# Editing an antibody Fv against a HIRAN domain protein

The target is a HIRAN domain-containing protein from Actinomycetota: MRVVKVAGVSFRLDALQDDAFAPGHRLALVPEPDNEHDPNAIAIWDEDRRVQAGYVPAETARGLDADAWQAVSLLEFHEDGRRAGLRVLLAPRTAWIGTPRT

The starting Fv, numbered sequentially along each chain: VH: QVQLVQSGAEVKKPGASVKVSCKASGYTFTSSTIHWVRQAPGQGLEWMGYIIPLFDLKSYHQNFKDRVTMTRDTSISTAYMELSRLRSDDTAVYYCARIESFLTTFYPMDIWGQGTTVTVSS VL: DIVMSQSPSSLSASVGDRVTITCKSSQSIYFSYYKKNLLAWYQQKPGKSPKLLIYWASTLESGVPDRFSGSGSGTDFTLTISSLQPEDFATYYCQQSKYWPTFGQGTKLEIK

Backbone model:
Amino acid sequence: MRVVKVAGVSFRLDALQDDAFAPGHRLALVPEPDNEHDPNAIAIWDEDRRVQAGYVPAETARGLDADAWQAVSLLEFHEDGRRAGLRVLLAPRTAWIGTPRT
Amino acid sequence: QVQLVQSGAEVKKPGASVKVSCKASGYTFTSSTIHWVRQAPGQGLEWMGYIIPLFDLKSYHQNFKDRVTMTRDTSISTAYMELSRLRSDDTAVYYCARIESFLTTFYPMDIWGQGTTVTVSS
Amino acid sequence: DIVMSQSPSSLSASVGDRVTITCKSSQSIYFSYYKKNLLAWYQQKPGKSPKLLIYWASTLESGVPDRFSGSGSGTDFTLTISSLQPEDFATYYCQQSKYWPTFGQGTKLEIK
Repeated sequence: MRVVKVAGVSFRLDALQDDAFAPGHRLALVPEPDNEHDPNAIAIWDEDRRVQAGYVPAETARGLDADAWQAVSLLEFHEDGRRAGLRVLLAPRTAWIGTPRT
Repeated sequence: QVQLVQSGAEVKKPGASVKVSCKASGYTFTSSTIHWVRQAPGQGLEWMGYIIPLFDLKSYHQNFKDRVTMTRDTSISTAYMELSRLRSDDTAVYYCARIESFLTTFYPMDIWGQGTTVTVSS
Repeated sequence: DIVMSQSPSSLSASVGDRVTITCKSSQSIYFSYYKKNLLAWYQQKPGKSPKLLIYWASTLESGVPDRFSGSGSGTDFTLTISSLQPEDFATYYCQQSKYWPTFGQGTKLEIK
């Protein structure tokens, strides 16, 4: 398990307000092999892939198999009464993560 | 016996800082979150922020983020809240409260400390 | 912040009465992902810390008497005490946790 700060959130502040990014929500890791800036980029979306929060930090993304890992929103940072950042828990898909969906 | 026991009452002058402790017992400290909530005399409850002890991660309400520091010592199952640059309207009872999950804040605050009275007066 | 508005601010009642306290949120606190309304009710007696009564709008906390019940969804919620006991005179707070927690202003329940 590891905890990362979502990169690139400053470009997506309106999308970041979506309820799907509240702590405890499962998120989607979406590889972007056609990304012109980084072919190893892994985008972080809500579970249903409606809105993007940002990216897995580049150093972490280079060592990450998105199909073998799961992501959960863990903690939010606020600025001016709005969500301005996220910490995301990354764990292997086989790891049990207790969530309130039981 | 699940409980949170807080440090004793404090009297401070304006401009000082206060650090309140909250010791957990009867459960696994790192499996939960600790929230800090204050109550001014005759007033309602005001949420200040929380800490995830397992990861030492904090989220502060914007009204406090420039003056509050939340920390923990997992070896003694204790959370701390420090409020700096105190003013008279910081006079309140300060509570710690547990949520029995480290993944989310959607569970209720099921266990509360006894409260710590902080009085700020010249 | 989500504003939580309680009604009434205070009321007087007699032992044995049925008491109803309402709480309204400024926006929906229902989360379809969790299939829960993220609302809690707390009881606070003078000089004491708050005590959890009800969470997820209608789930009774262990050890709380079943004369306490909660209902409602979305933005409108109700705490009911079916037959008031002497130990129920206190201040009651609702609290949402869909976003960073906010509390209602409180409802003081006094003996008539």

All structures and changes in binding here are predictions, not measurements.

## Round 1: heavy Phe106 to Thr; light Lys98 to Arg, Tyr99 to Phe

Q: What comes of editing both CDR3 loops?

A: Predicted binding is essentially unchanged, and the starting design remains the parent. Light Arg98 keeps lysine's salt bridge to target Asp19. Light Phe99, lacking a hydroxyl, trades a hydrogen bond to that aspartate for packing against target His78. Heavy position 106 makes no lasting contact either way.

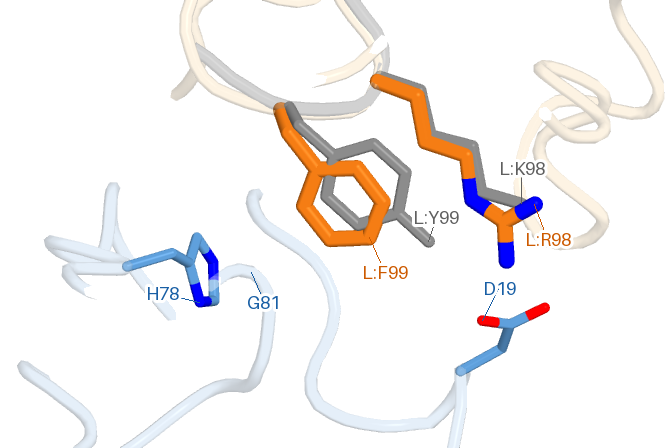
Light Lys98 to Arg and Tyr99 to Phe near target Asp19 and His78, overlaid on the new pose, with old side chains gray, new ones orange and target residues blue. These views use one predicted model apiece and draw its polar contacts as dashes; a bond that most other predictions lack is treated as absent in the text.

## Round 2: heavy Leu57 to Trp, Phe102 to Tyr, Leu103 to Arg

Q: Do larger side chains suit CDR-H2 and CDR-H3?

A: Computed binding goes down. In the parent, heavy Leu57 rests against target Val3 and Arg87, heavy Leu103 meets target Thr99, and heavy Phe102 grazes target Leu74. Crowding is possible, but the variant cannot be placed reliably.

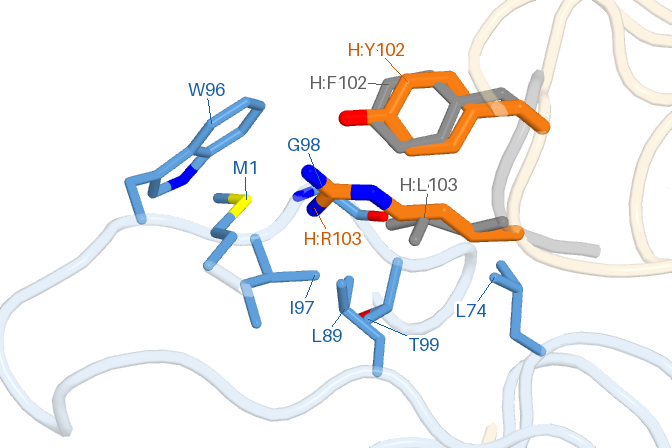
Heavy Leu103 to Arg and Phe102 to Tyr on the parent's pose, near target Leu74 and Thr99.

## Round 3: heavy Glu100 to Asn, Phe102 to Leu; light Tyr34 to Glu

Q: What if CDR-H3 loses an acid and CDR-L1 gains one?

A: Predicted binding is reduced, and the pose is uncertain. The parent's light Tyr34 hydrogen-bonds to the target's Gly24 backbone and packs against target Pro100 and Arg101, a role glutamate may fill poorly. The two heavy residues had little contact to lose.

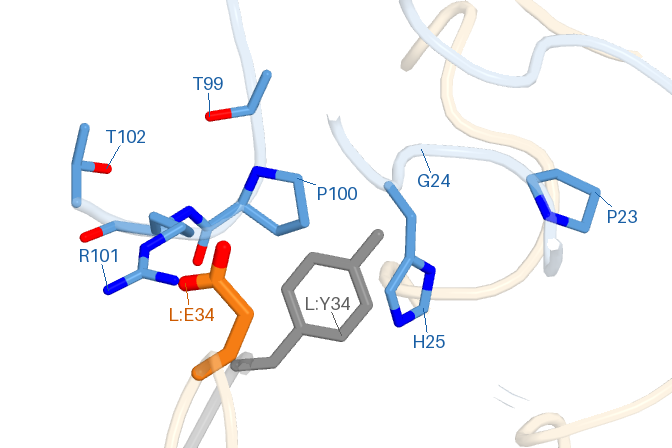
Light Tyr34 to Glu on the parent's pose, near target Gly24, Pro100 and Arg101.

## Round 4: heavy Phe55 to Met, Tyr107 to Thr; light Phe31 to His

Q: How does replacing three contacting aromatics turn out?

A: It is predicted to be deleterious. Heavy Phe55 covers target Val3, Leu74 and Leu89; heavy Tyr107 meets target Pro100; light Phe31 lies against target Ala22 and His25. Lost ring packing may be responsible, though no dependable pose confirms it.

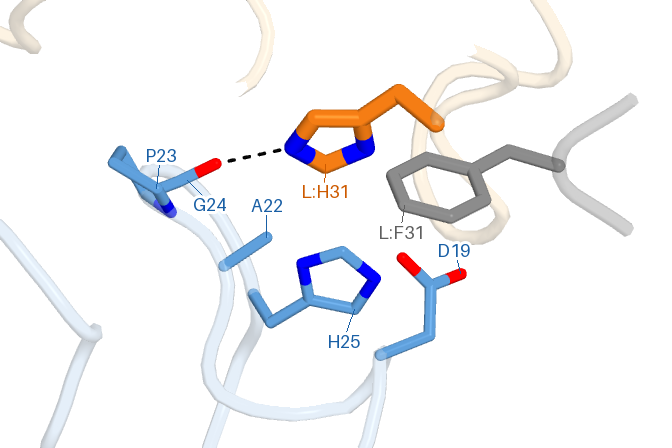
Light Phe31 to His near target Ala22 and His25.

## Round 5: heavy Phe55 to Ile, Thr104 to Ile; light Tyr34 to Ala

Q: How do aliphatic side chains fare here?

A: Computed binding goes down, with no settled pose. Alanine cannot reproduce light Tyr34's hydrogen bond, and branched isoleucine may fit the hydrophobic patch less well than heavy Phe55. Heavy Thr104 only brushes target Pro23 in the parent.

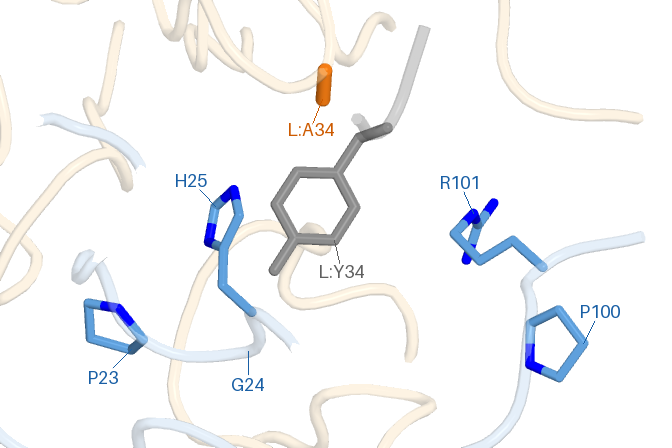
Light Tyr34 to Ala near target Gly24, Pro100 and Arg101.

## Round 6: heavy Phe55 to His, Tyr107 to Phe; light Phe31 to Met

Q: What if both heavy positions stay aromatic?

A: Predicted binding is reduced, and the new contacts are unclear. Histidine at heavy 55 is more polar than phenylalanine and probably suits target Val3, Leu74 and Leu89 poorly, although the other edits could contribute.

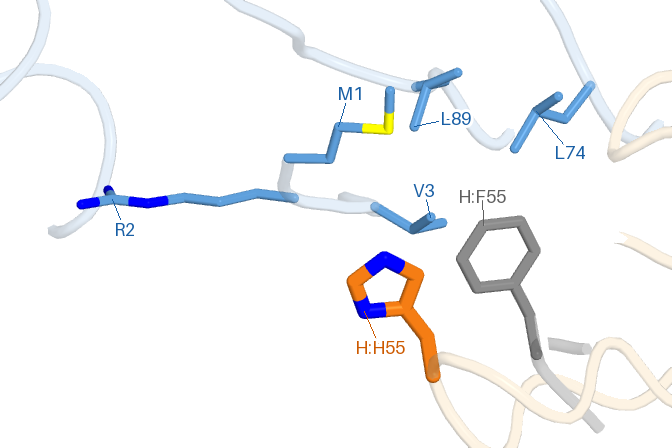
Heavy Phe55 to His near target Val3, Leu74 and Leu89.

## Round 7: heavy Pro108 to Val; light Phe31 to Asn, Tyr33 to His

Q: What follows from replacing a CDR-H3 proline and shrinking two CDR-L1 residues?

A: Computed binding goes up, and this becomes the parent. Light Asn31 only skims target Asp19 and His25. Light His33 keeps tyrosine's packing with target His25 but loses target Arg26 and Arg101.

Heavy Val108 grazes target Arg101, where proline had no stable contact. Nearby, heavy Glu100 gains a salt bridge to that arginine, and heavy Ser101 and Phe102 settle against target Pro100 and Leu74, respectively. CDR-H3 may sit better, but no single edit can be credited.

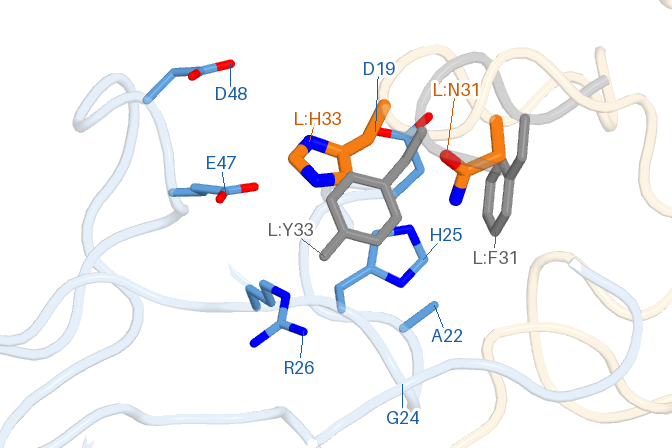
Light Tyr33 to His and Phe31 to Asn near target Asp19, His25 and Arg26.

## Round 8: heavy Leu57 to Gln; light Lys98 to Arg, Tyr99 to Phe

Q: How do round 1's light edits fare alongside a CDR-H2 glutamine?

A: Predicted binding is improved, and all three carry forward. Heavy Gln57 retains leucine's packing with target Val3 while adding a hydrogen bond to target Arg87, apparently suiting a partly polar site. Light Arg98 forms a salt bridge to target Asp19, which the parent's lysine hardly reaches. Light position 99 stays peripheral, and heavy Glu100 loses its salt bridge.

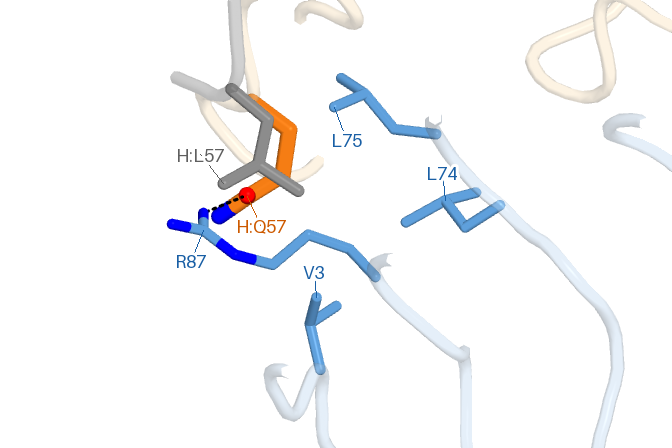
Heavy Leu57 to Gln near target Val3 and Arg87.

## Round 9: heavy Tyr50 to Asp, Glu100 to Tyr, Asp110 to Glu

Q: What does rearranging the heavy chain's acids do?

A: Computed binding goes down. In CDR-H2, heavy Asp50 largely loses tyrosine's packing with target Leu75, plausibly because a short acid is a poor partner for leucine. Heavy Glu110 preserves the salt bridge to target Arg101, and heavy position 100 still just grazes target Pro100.

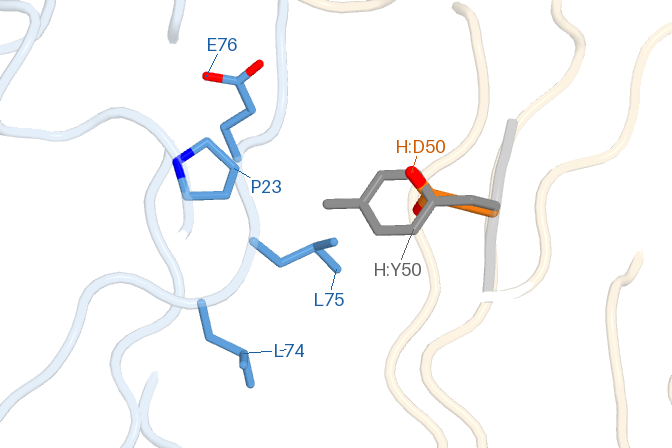
Heavy Tyr50 to Asp near target Leu75 and Glu76.

## Round 10: heavy Tyr50 to Arg, Ser59 to Gln; light Tyr34 to Met

Q: Do long, flexible side chains suit these positions?

A: Predicted binding is sharply reduced. Both heavy positions loosen from target Leu75. Two hydrogen bonds to the target backbone also vanish: heavy Ser59's to target Glu76 and light Tyr34's to target Gly24. These losses seem to outweigh heavy Glu100's restored salt bridge.

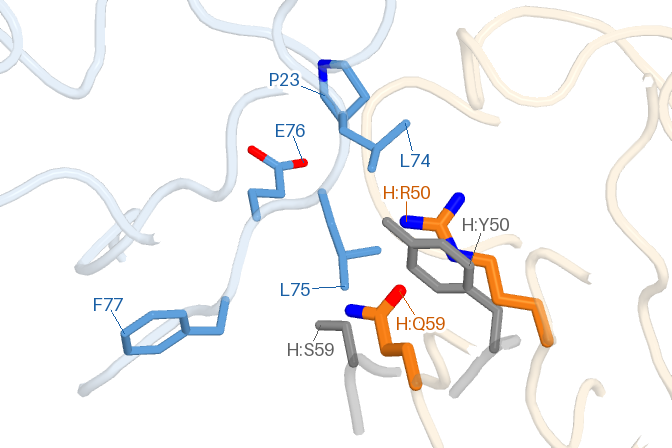
Heavy Tyr50 to Arg and Ser59 to Gln near target Leu75 and Glu76.

## Round 11: heavy Phe55 to Leu, Thr105 to Ser; light Glu61 to Asp

Q: What about smaller residues of similar chemistry?

A: They are predicted to be strongly deleterious, leaving no trustworthy pose. In the parent, heavy Phe55 covers the hydrophobic patch, heavy Thr105 meets target Pro23, and light Glu61 in CDR-L2 pairs with target Arg101. The replacements may lack the reach.

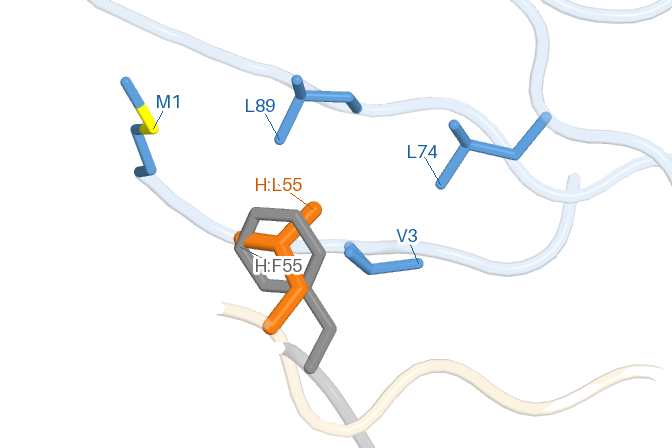
Heavy Phe55 to Leu near target Met1, Val3, Leu74 and Leu89.

## Round 12: heavy Phe55 to Arg, Leu103 to Phe; light Phe99 to Trp

Q: What do an added charge and two bulkier residues bring?

A: Computed binding goes down steeply. The variant's placement is unresolved, but charge at heavy 55 would probably suit its hydrophobic surroundings badly. Heavy Leu103 already lies against target Gly24, so a ring might crowd it; light Phe99 has only glancing contacts.

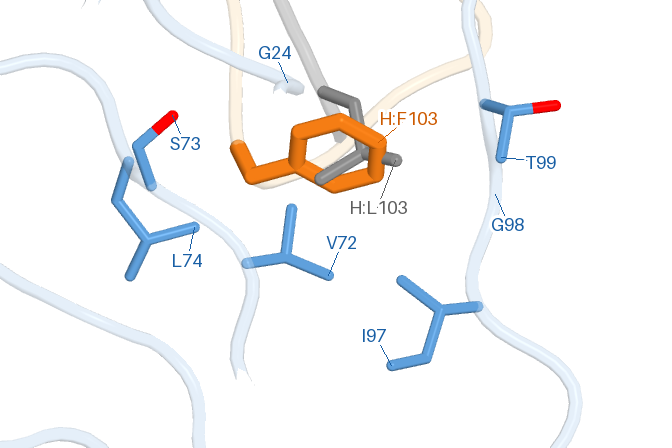
Heavy Leu103 to Phe near target Gly24, Leu74 and Thr99.

## Round 13: heavy Gln57 to Asp, Thr105 to Tyr, Phe106 to Trp

Q: How does a CDR-H2 acid combine with larger CDR-H3 residues?

A: Predicted binding is greatly reduced, without a reliable pose. Aspartate could in principle pair with target Arg87, but may be too short to keep heavy Gln57's contacts. Heavy Tyr105 might crowd target Pro23. The parent's heavy Phe106 merely brushes target Thr102.

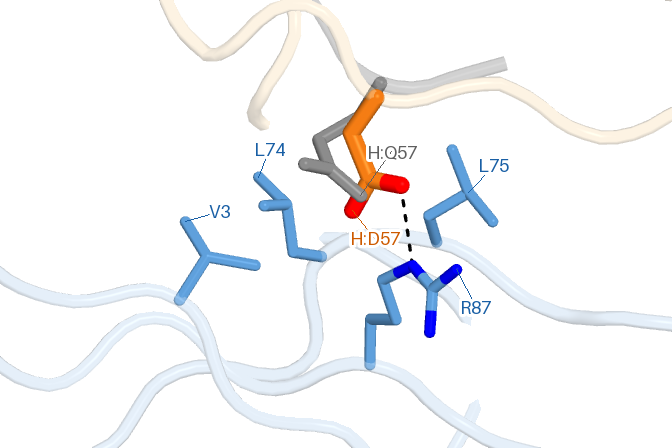
Heavy Gln57 to Asp near target Val3 and Arg87.

## Round 14: heavy Tyr50 to Lys, Ile52 to Leu, Gln57 to Tyr

Q: What happens when every edit falls in CDR-H2?

A: The set is predicted to be highly deleterious. Heavy Tyr50 and Ile52 together cover target Leu74 and Leu75, while heavy Gln57 hydrogen-bonds to target Arg87. With the new pose uncertain, the contacts cannot single out a cause.

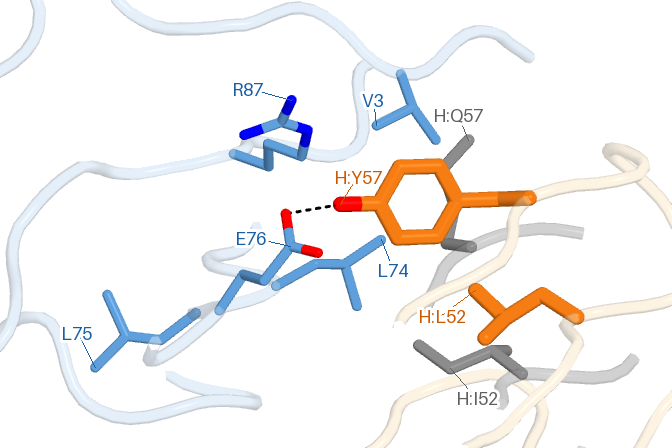
Heavy Gln57 to Tyr and Ile52 to Leu near target Val3, Leu74, Leu75 and Arg87.

## Round 15: heavy Thr105 to Tyr; light Ser32 to His, Arg98 to Glu

Q: What results from two new rings and a CDR-L3 charge reversal?

A: Computed binding goes far down, and no clear pose emerges. Light Glu98 would replace the salt bridge to target Asp19 with likely repulsion. The rings add bulk where light Ser32 borders that aspartate and heavy Thr105 meets target Pro23.

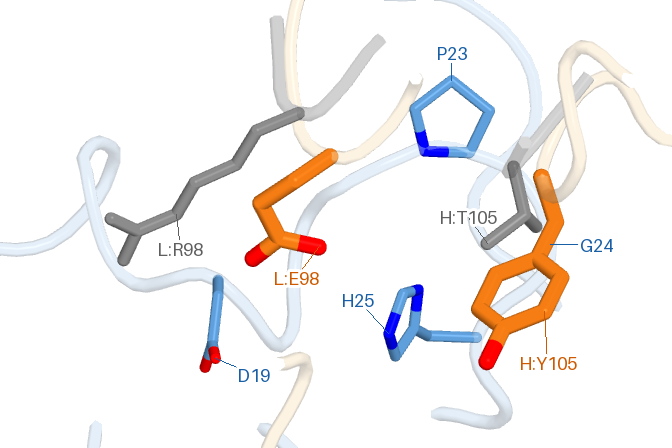
Heavy Thr105 to Tyr and light Arg98 to Glu near target Asp19 and Pro23.

## Round 16: heavy Lys58 to Gln; light Ile29 to Ala, Pro101 to Thr

Q: What do these edits across CDR-H2, CDR-L1 and CDR-L3 do?

A: Predicted binding is greatly improved, making this the parent. Heavy position 58 only skims target Leu75 and Phe77 before and after, and neither light position holds a steady contact. The contacts do not explain the gain; altered loop shape or flexibility is one possibility.

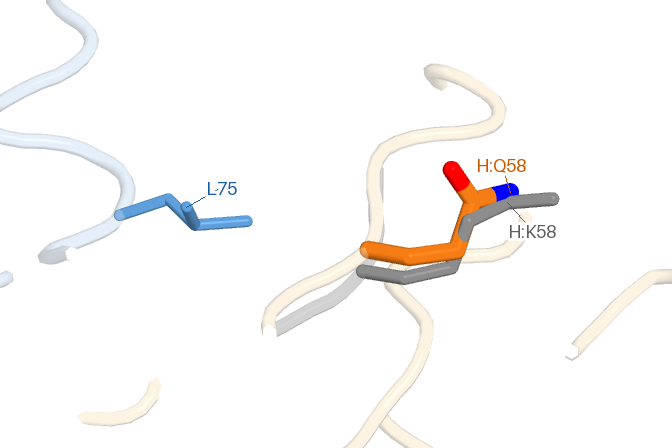
Heavy Lys58 to Gln near target Leu75.

## Round 17: heavy Thr104 to Glu; light Tyr30 to Lys, Arg98 to Tyr

Q: What if positive charge moves from CDR-L3 to CDR-L1 and CDR-H3 gains an acid?

A: Computed binding goes down sharply. Light Tyr98 hydrogen-bonds to target Asp19 but loses the salt bridge, and light Lys30, like its predecessor, scarcely reaches that aspartate. Heavy position 104 shifts its faint contacts to target Thr99 and Arg101, and heavy Tyr107 loses a hydrogen bond to target Glu76. Both polar losses may matter.

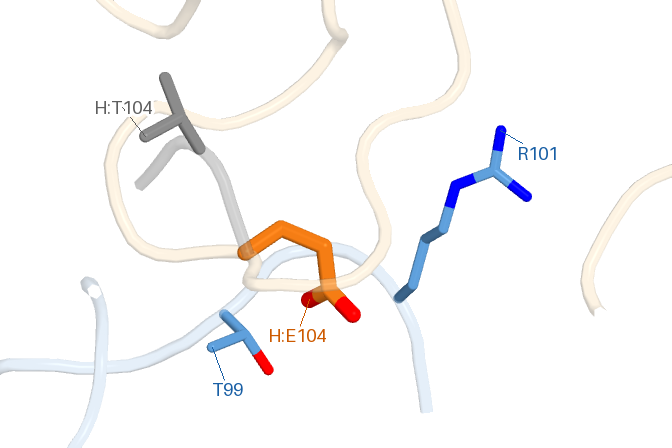
Heavy Thr104 to Glu near target Thr99 and Arg101, with the parent overlaid on the new pose.

## Round 18: heavy Tyr50 to Lys; light Trp56 to Glu, Glu61 to Lys

Q: How do new charges in CDR-H2 and CDR-L2 fare?

A: They are predicted to be about neutral, so the parent stays. Heavy Lys50 keeps tyrosine's packing with target Leu75, presumably through its hydrocarbon stem. Light Trp56's packing and light Glu61's salt bridge with target Arg101 disappear. New packing elsewhere, including heavy His61 against target His78, may compensate.

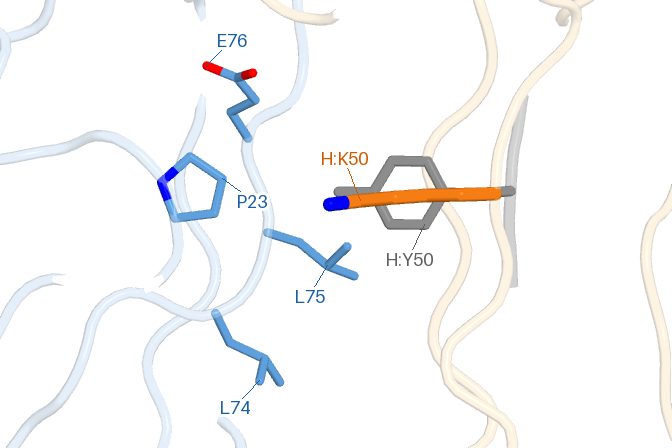
Heavy Tyr50 to Lys near target Leu75 and Glu76.

## What this target wants from a binder

The best design combines the edits of rounds 7, 8 and 16, with a confidently modelled interface and predicted binding far above the start: VH: QVQLVQSGAEVKKPGASVKVSCKASGYTFTSSTIHWVRQAPGQGLEWMGYIIPLFDQQSYHQNFKDRVTMTRDTSISTAYMELSRLRSDDTAVYYCARIESFLTTFYVMDIWGQGTTVTVSS VL: DIVMSQSPSSLSASVGDRVTITCKSSQSAYNSHYKKNLLAWYQQKPGKSPKLLIYWASTLESGVPDRFSGSGSGTDFTLTISSLQPEDFATYYCQQSRFWTTFGQGTKLEIK

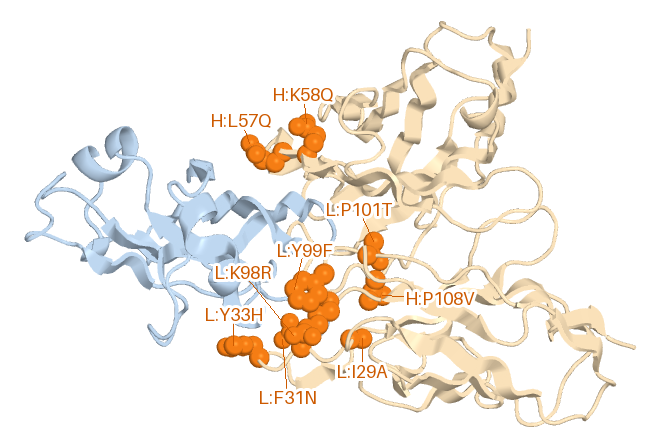
The final complex, with the target pale blue, the binder pale orange and side chains differing from the start as orange spheres.

The predictions favor hydrophobic cover from heavy Phe55, Ile52 and Tyr50 over target Met1, Val3, Leu74, Leu75 and Leu89, although lysine can also pack at heavy 50. They favor hydrogen-bonding side chains around that patch: heavy Gln57 for target Arg87, heavy Ser59 and Tyr107 for target Glu76, and heavy Thr105 and light Tyr34 for the target's Pro23 backbone.

Charges are complementary, with light Arg98 facing target Asp19, and heavy Asp110 and the seemingly replaceable light Glu61 facing target Arg101. Positions with little contact also deserve attention, since two improving sets each replace such a proline.

The predictions disfavor sets that replace heavy Phe55 or light Tyr34, put aspartate or a large aromatic at heavy 57, put aspartate or arginine at heavy 50, or remove the positive charge at light 98. Because edits always come in groups, each single-position preference remains an inference.